Q: The target is a STAS domain-containing protein from Streptomyces, possibly one domain of it: MWLPSQLFEGVIPFTISTQYLDDTVLLMACGEIDRACEPVCDDVLASLPATLSSVVLDMQKVPFMDVTGLHFLCALHRHTTRHRIQLHTRGWRAQPRYVLDSALHLDLQGADLNIAVRAALDLL

The starting binder is a nanobody, numbered sequentially along its chain: QVQLVESGGGLVQAGGSLRLSCAASGRTFIIKIMGWFRQAPGKEREFVAAIAVGSGRTYYADSVKGRFTISRDNAKNTVYLQMNSLKPEDTAVYYCAAALTYTTAPYLPESYDYWGQGTQVTVSS

A model of the two together, with the target as the first chain:
């Protein structure tokens, strides 16, 4: 079951910072992920060079996510796979981890989502 | 370090147009969002427009939608604000700003890490 993170006006912003080291980019997500975050997620995906060797997604500062987080993970996995970039994730907090676990048990559509979640949980 | 320099301000009659420029220099590769804010005397700084580097996604305050257009020249690290159908209410000092992170709140001044010195825009009746 998803926990709503709908806040009224004054919602703390969600951010993604990037840090490059050689052919690796570290994506540091911070704040709660919900539908309002889709433009930020899209902007990050659009910014990733196809020449990267790897992407690390750090979720350490993300205390909550809804299905938007799953969609971002799936899109990120799809992008990195298309360009032969290795995707690594780390720092999954308890609630986002529960969302990943729940997605596997809900028999959601699409092999891409299942593969992305399994990769994030190191089950491949 | 990033430096931002605005230009293109001036005096214009209502209904006229102006184009502002903001040239970024220094470590420009770290910039993720560039924005324009404005401040009229006695008022708080107000969001005008922003553009995300890479994707080109744009954001506008409701008060300027349809009249102002933000654009960016990647090769020159320069952002433009084309202001059409100007009104006396648009009179303000316009500031360019740069953010080092992608954010859901490009309309907040707190999202921006670097600021220019401002350029005056005056729209006469």
């Amino acid at each position: 079951m998803w926990l709503p993170s709908q806040l009224f006006e004054g919602v703390i912003p969600f951010t993604i910072s990037t840090q490059y080291l050689d052919d690796t980019v570290l994506l540091m997500a911070c704040g709660e992920i919900d539908r309002a975050c889709e433009p930020v997620c899209d902007d990050v995906l659009a910014s990733l060079p196809a020449t990267l060797s790897s992407v690390v997604l750090d979720m350490q500062k993300v205390p909550f996510m809804d299905v938007t987080g799953l969609h971002f993970l799936c899109a990120l996995h799809r992008h990195t796979t298309r360009h032969r970039i290795q995707l690594h994730t780390r720092g999954w907090r308890a609630q986002p981890r529960y969302v990943l676990d729940s997605a596997l048990h809900l028999d959601l559509q699409g092999a891409d989502l299942n593969i992305a979640v399994r990769a994030a949980l190191d089950l491949l | 370090q990033v430096q931002l320099v605005e230009s293109g301000g001036g005096l214009v009659q209502a209904g006229g147009s102006l184009r502002l420029s903001c040239a970024a220099s220094g470590r420009t590769f770290i910039i993720k969002i560039m924005g324009w804010f404005r401040q009229a005397p006695g008022k708080e700084r107000e969001f005008v427009a922003a553009i995300a580097v890479g994707s080109g996604r744009t954001y506008y305050a409701d008060s300027v939608k349809g009249r102002f257009t933000i654009s960016r020249d990647n090769a020159k690290n320069t952002v433009y604000l084309q202001m059409n159908s100007l009104k006396p209410e648009d009179t303000a000092v316009y500031y360019c700003a740069a953010a080092l992170t992608y954010t859901t709140a490009p309309y907040l001044p707190e999202s921006y890490d670097y600021w220019g010195q401002g350029t005056q825009v005056t729209v006469s009746s």

Where do they meet?

A: The target offers an extended stretch around Pro13 to Thr18 and a helical region including Pro39, Val40, Asp42, Asp43 and Val44. In the binder's CDR3, Tyr102 and Thr104 pair backbone to backbone with target Ile16 and Phe14. In CDR2, Ser55 and Arg57 engage the aspartates, while Lys32 in CDR1 hydrogen-bonds to target Thr18. All structures and binding outcomes here are computed, not measured.

Q: If you tried Y59W with T103I, what would you anticipate for binding?

A: A large predicted decline from the start. Binder Tyr59 in CDR2 grazes target Pro39 and Asp43, and Thr103 in CDR3 grazes Pro13 to Thr15 and Val40. The variant has no reliable pose, so neither enlargement can be singled out.

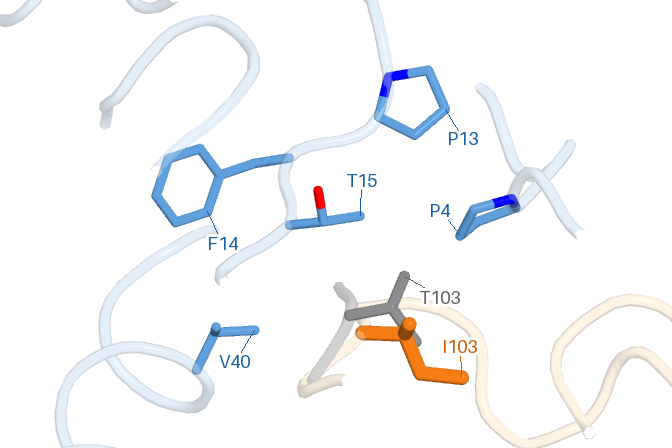
T103I near target Pro13, Phe14, Thr15 and Val40, with the old side chain gray, the new one orange and target residues blue. The close-ups each come from a single predicted structure, whose polar contacts are dashed; a bond that most other predictions lack is treated as absent in the text.

Q: Assume S55F and T104D are introduced. Is binding predicted to drop?

A: Yes, sharply, with no dependable pose. Phenylalanine cannot make Ser55's hydrogen bond to target Asp43, and aspartate brings charge where Thr104 rests against target Phe14, Cys37 and Val40. Either could be costly.

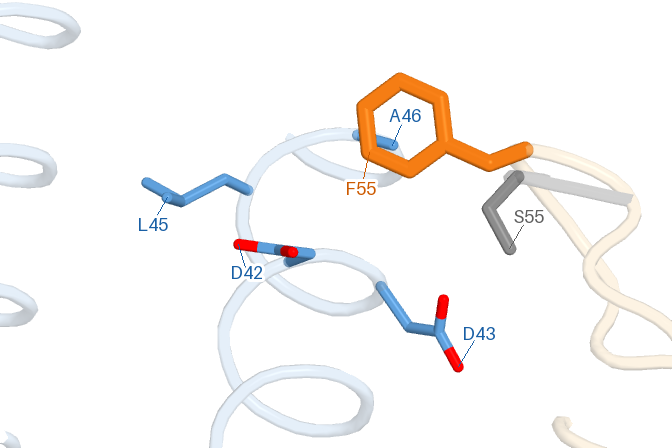
S55F laid onto the earlier pose, near target Asp42, Asp43 and Ala46.

Q: Categorise R57S with T104V: affinity-enhancing, reducing or neutral.

A: Strongly affinity-reducing, by prediction. Arg57's salt bridges to target Asp42 and Asp43 and its contact with Pro39 give way to a serine hydrogen bond with Asp43. Val104 keeps the backbone pairing and adds contact with target Pro13, but lacks the hydroxyl that bonds to Phe14's backbone. Both polar losses may matter.

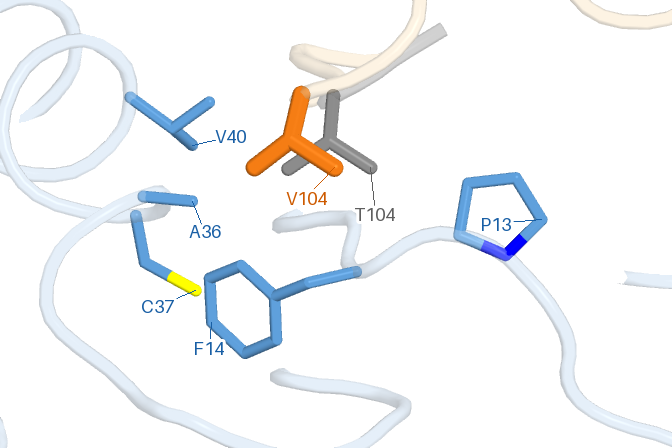
T104V beside target Pro13, Phe14, Cys37 and Val40.

Q: What would you expect from Y59F with T104P?

A: A steep predicted decline, without a credible pose. Tyr59 loses only a hydroxyl, whereas proline removes both Thr104's hydroxyl and its backbone NH. Disrupted bonding to target Phe14 is the likelier cause, though it isn't isolated.

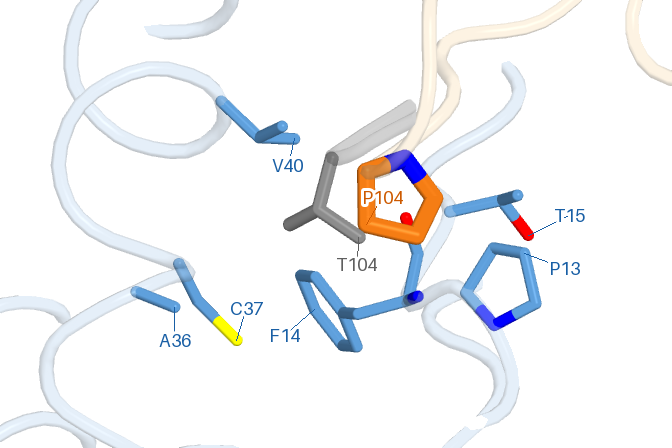
T104P laid onto the earlier pose, near target Phe14, Cys37 and Val40.

Q: Suppose G54A is introduced in CDR2. Is binding predicted to drop?

A: No, it's predicted to rise, and this variant becomes the current lead. Glycine has no stable contact, while alanine's methyl sits against target Ala46 and Ser47. Binder Tyr102 also gains a hydrogen bond to Ser47. The methyl probably fills a small gap and may steady the loop.

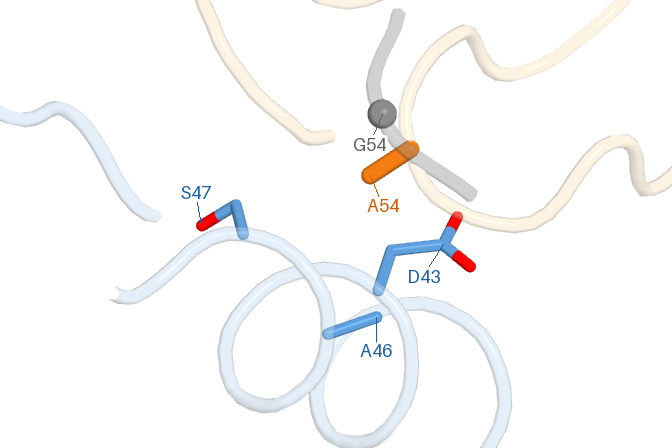
G54A beside target Asp43, Ala46 and Ser47.

Q: How would you classify Y102P with T103A?

A: As strongly affinity-reducing in the model, which finds no trustworthy pose. Tyr102 pairs with target Ile16, lies against Asp43 and Val44, and bonds to Ser47. Proline lacks its ring's reach and its backbone NH, a plausible cause, though trimming Thr103 may contribute.

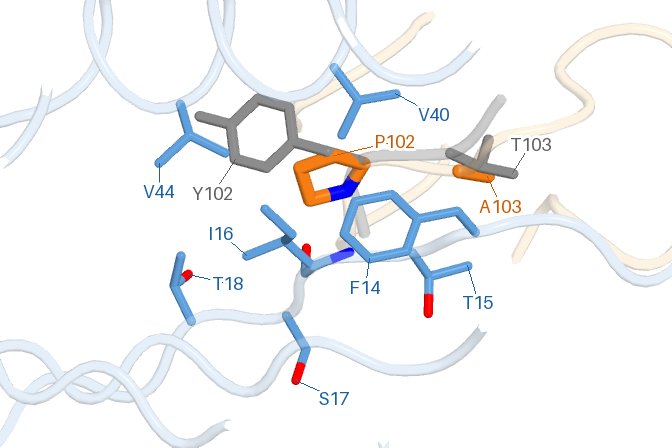
Y102P and T103A laid onto the earlier pose, near target Thr15, Ile16, Val40 and Val44.

Q: If you tried T101S in CDR3, what would you anticipate?

A: Essentially no predicted change, so the G54A lead stays. Serine touches target Ser17 just as threonine does, suggesting the methyl is dispensable.

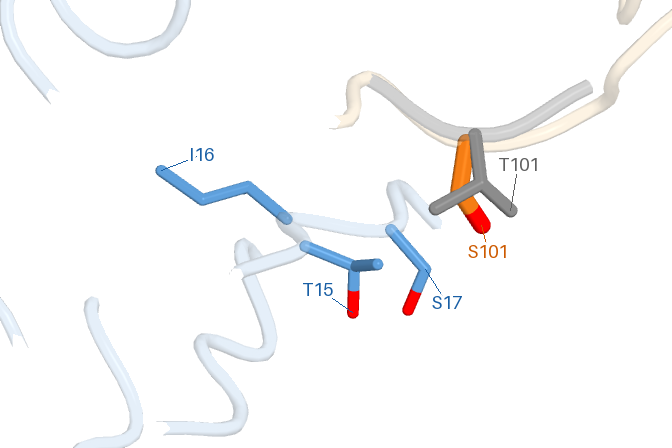
T101S beside target Thr15, Ile16 and Ser17.

Q: Assume Y102H is introduced. Is binding predicted to fall?

A: No, it's predicted to improve, and Y102H joins G54A in the current lead. Histidine keeps the pairing with target Ile16 and the packing against Ile16, Asp43 and Val44. The Ser47 hydrogen bond goes, while binder Lys32 gains one to target Tyr20. A smaller polar ring may fit better between strand and helix.

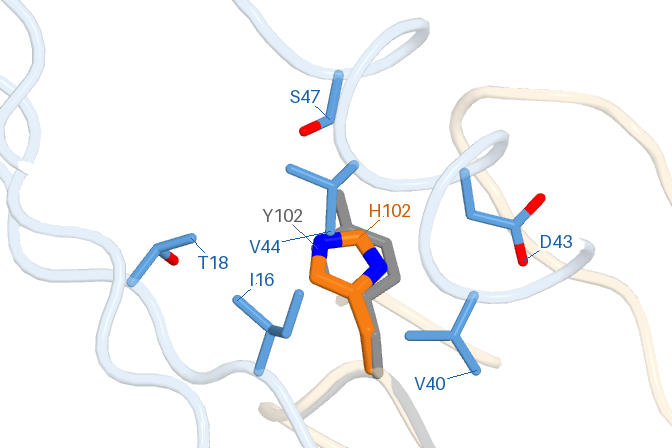
Y102H among target Ile16, Asp43, Val44 and Ser47.

Q: Categorise T101L.

A: Predicted to be strongly affinity-reducing. Leucine touches target Thr15 and Ser17, as threonine does in the current lead, but the bond from binder Lys32 to target Tyr20 disappears. The local contacts don't explain so large a fall.

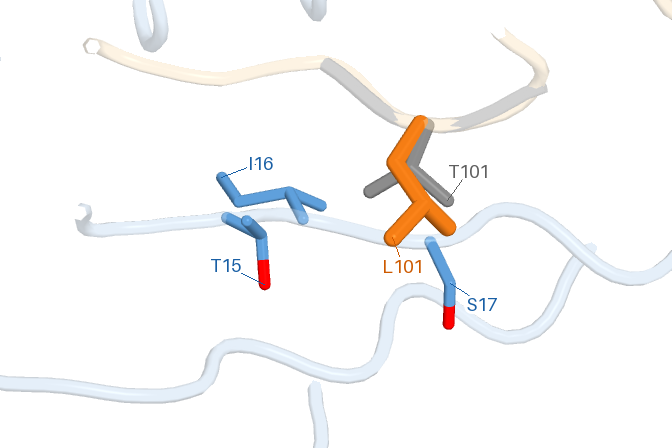
T101L beside target Thr15, Ile16 and Ser17.

Q: What outcome would you anticipate for T101S with T103I?

A: A large predicted decline. Ser101 keeps target Ser17 but loses Thr15, which Ile103 now presses against. Since T101S alone is neutral in an earlier lead, suspicion falls on isoleucine, which is bulkier and less polar than threonine.

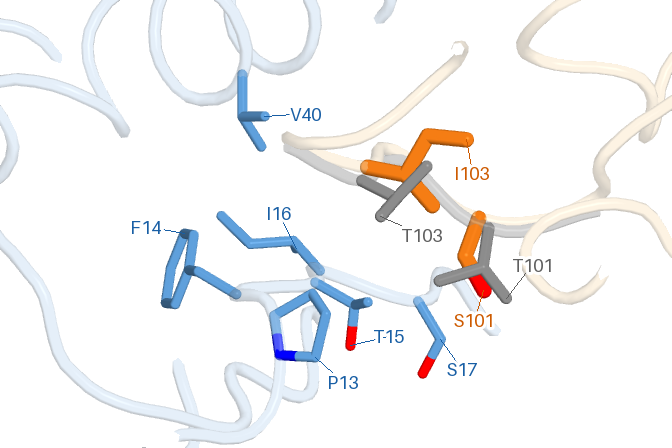
T101S and T103I near target Phe14, Thr15, Ser17 and Val40.

Q: With A52H in CDR2, is binding predicted to drop?

A: No, it's predicted to stay level, and the lead is unchanged. Alanine only brushes target Asp43, whereas histidine packs against it and forms a hydrogen bond. Binder Ile30 also reaches target Tyr20, but Arg57 loses its salt bridge to Asp42. Gains and loss may cancel.

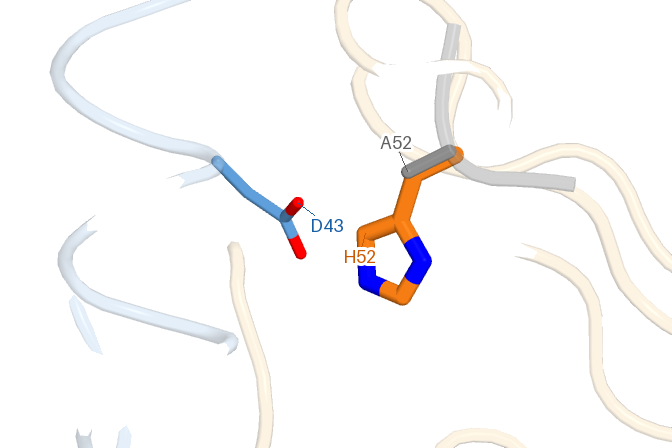
A52H beside target Asp43.

Q: How would you categorise A52D with S55D?

A: Strongly affinity-reducing by prediction, with no settled pose. Ala52 lies near target Asp43 and Ser55 hydrogen-bonds to it. Placing carboxylates at both positions probably repels this acidic patch.

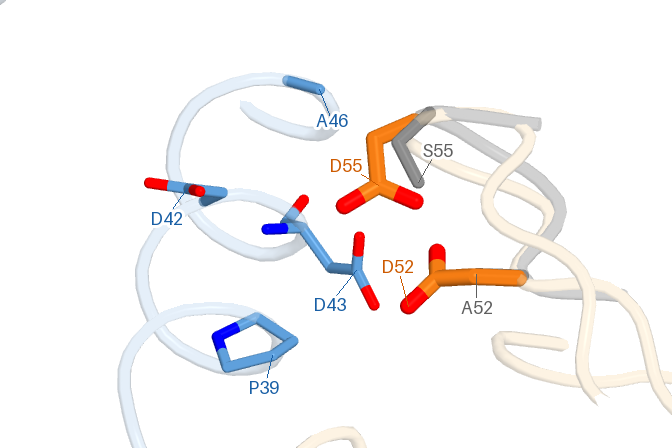
S55D and A52D laid onto the earlier pose, near target Asp42 and Asp43.

Q: If you tried T103F, what would you expect?

A: A large predicted decline, and no reliable pose. Thr103 only skims target Pro13, Phe14, Thr15 and Val40, yet this mutation suffices alone. Sitting between the backbone-paired residues 102 and 104, a bulky ring may disturb their alignment.

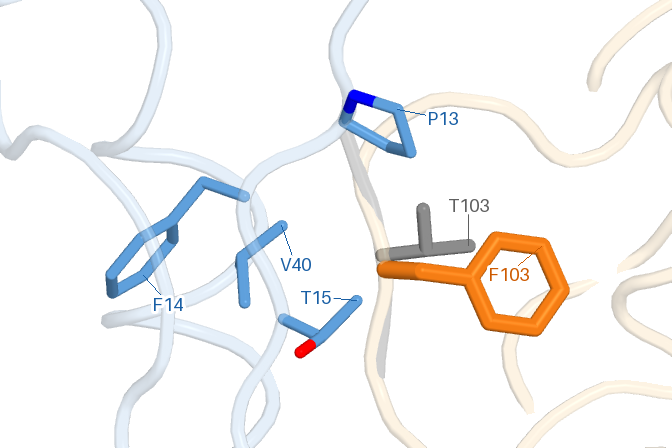
T103F near target Pro13, Phe14, Thr15 and Val40.

Q: Assume T101V is introduced. Is binding predicted to weaken?

A: No, it's predicted to hold level, so the lead stands. Valine resembles threonine in shape and keeps the contacts with target Thr15 and Ser17, although binder Thr104 stops packing against target Phe14. The hydroxyl at 101 seems unnecessary.

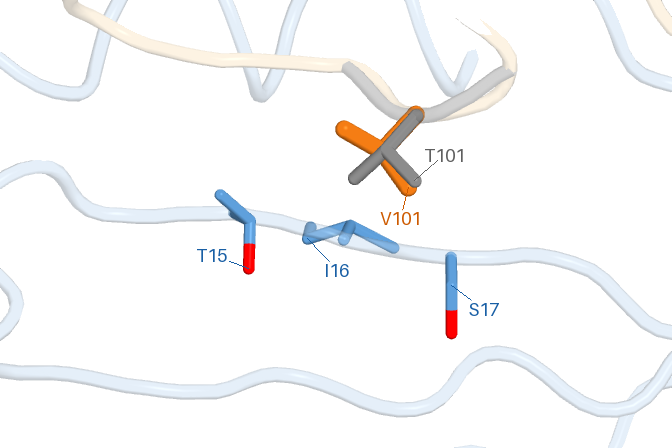
T101V beside target Thr15, Ile16 and Ser17.

Q: Categorise K32N with S55T.

A: Affinity-enhancing, by prediction, and both enter the current lead. Asn32 keeps the hydrogen bond to target Thr18 but gives up lysine's packing there and its bond to Tyr20. Thr55 keeps the Asp43 bond and adds packing.

Elsewhere, binder Leu100's backbone bonds to target Thr18 and His102 bonds to Ser47, while His102 loses packing on Ile16 and Thr104 loses it on Phe14. The added bonds may outweigh these losses, but neither mutation can take sole credit.

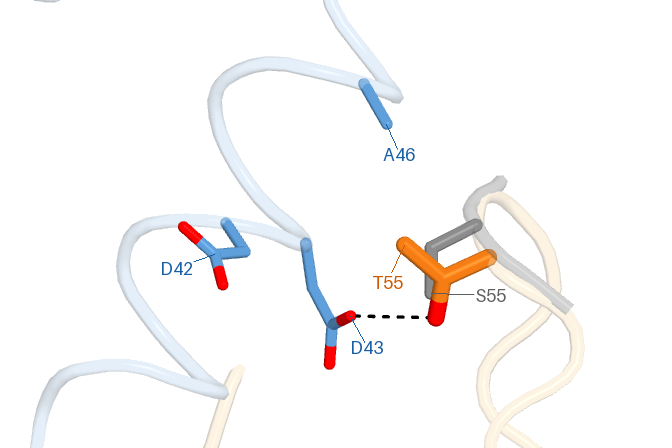
S55T beside target Asp42, Asp43 and Ala46.

Q: What would you anticipate from R57K with H102Y?

A: A large predicted decline. Lysine keeps contact with target Pro39 but loses arginine's salt bridge to Asp43. Tyrosine keeps histidine's contacts and adds packing against target Thr18 and Ser47. The lost bridge may hurt, and the earlier comparison at 102 also favors histidine.

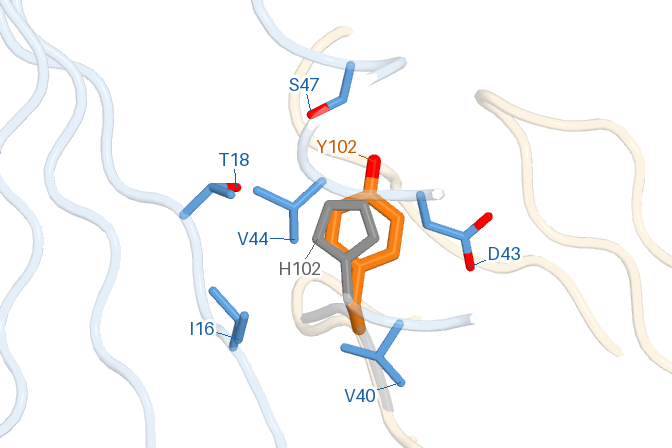
H102Y among target Ile16, Thr18, Asp43, Val44 and Ser47.

Q: Suppose Y59W and T101K are introduced. Is binding predicted to drop?

A: No, it's predicted to stay level, leaving the lead in place. Trp59 grazes target Asp43 as tyrosine does, and Lys101 retains Thr15 and Ser17. Length alone therefore seems not to explain leucine's result at 101. Tolerance of Trp59 here also points toward T103I in the first variant.

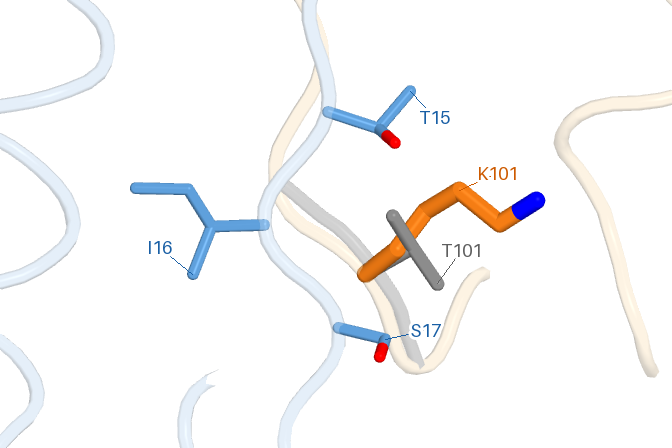
T101K beside target Thr15, Ile16 and Ser17.

Q: How would you classify A54L with H102V?

A: Predicted to be strongly affinity-reducing. Leu54 touches target Ala46 and Ser47, just as alanine does. Val102 keeps the Ile16 pairing and Val44 contact and picks up Val40, but loses Asp43 and the Ser47 hydrogen bond. Losing the polar ring is a plausible cause, though leucine's bulk may contribute.

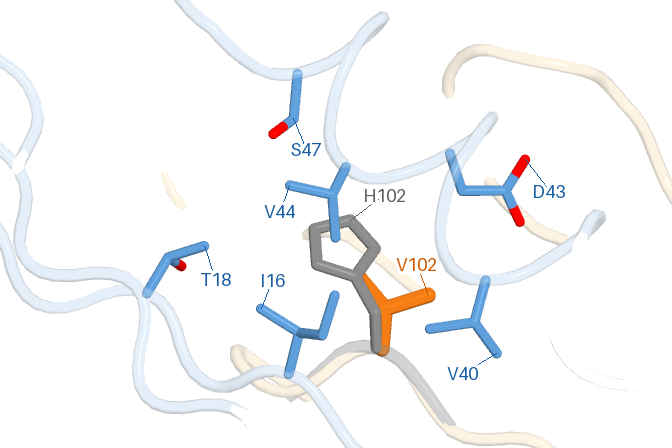
H102V among target Ile16, Val40, Asp43, Val44 and Ser47.

Q: Which design is best overall?

A: The one carrying K32N, G54A, S55T and Y102H, predicted to bind far better than the start: QVQLVESGGGLVQAGGSLRLSCAASGRTFIINIMGWFRQAPGKEREFVAAIAVATGRTYYADSVKGRFTISRDNAKNTVYLQMNSLKPEDTAVYYCAAALTHTTAPYLPESYDYWGQGTQVTVSS

Its interface is modelled with confidence, and includes binder Phe29 against target Tyr20, Ala105 against Pro13, Tyr107 against Gln6 and Leu108 against Leu7.

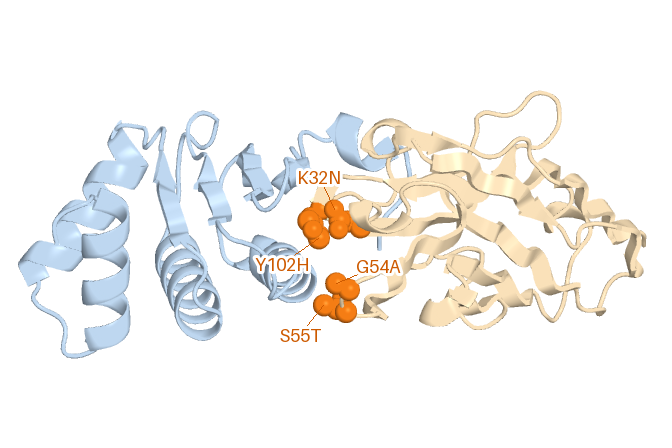
The final complex, with the target pale blue, the binder pale orange and side chains that differ from the start as orange spheres.

Q: What does this target want from a binder?

A: The predictions favor a CDR3 that pairs its backbone with target Phe14 and Ile16, using a compact polar ring at binder position 102 and threonines at 103 and 104. Against the helix, they favor alanine at 54 for Ala46 and Ser47, a small hydroxyl side chain at 55 for Asp43, and arginine at 57 for the salt bridge. Asparagine at 32, seen only together with Thr55, suits target Thr18.

Positions 59 and 101 are more forgiving, apart from leucine at 101. The predictions disfavor bulk at 103 and, on evidence from paired mutations, proline at 102 or 104, acidic residues facing Asp43, and giving up Arg57 or Thr104's hydroxyl.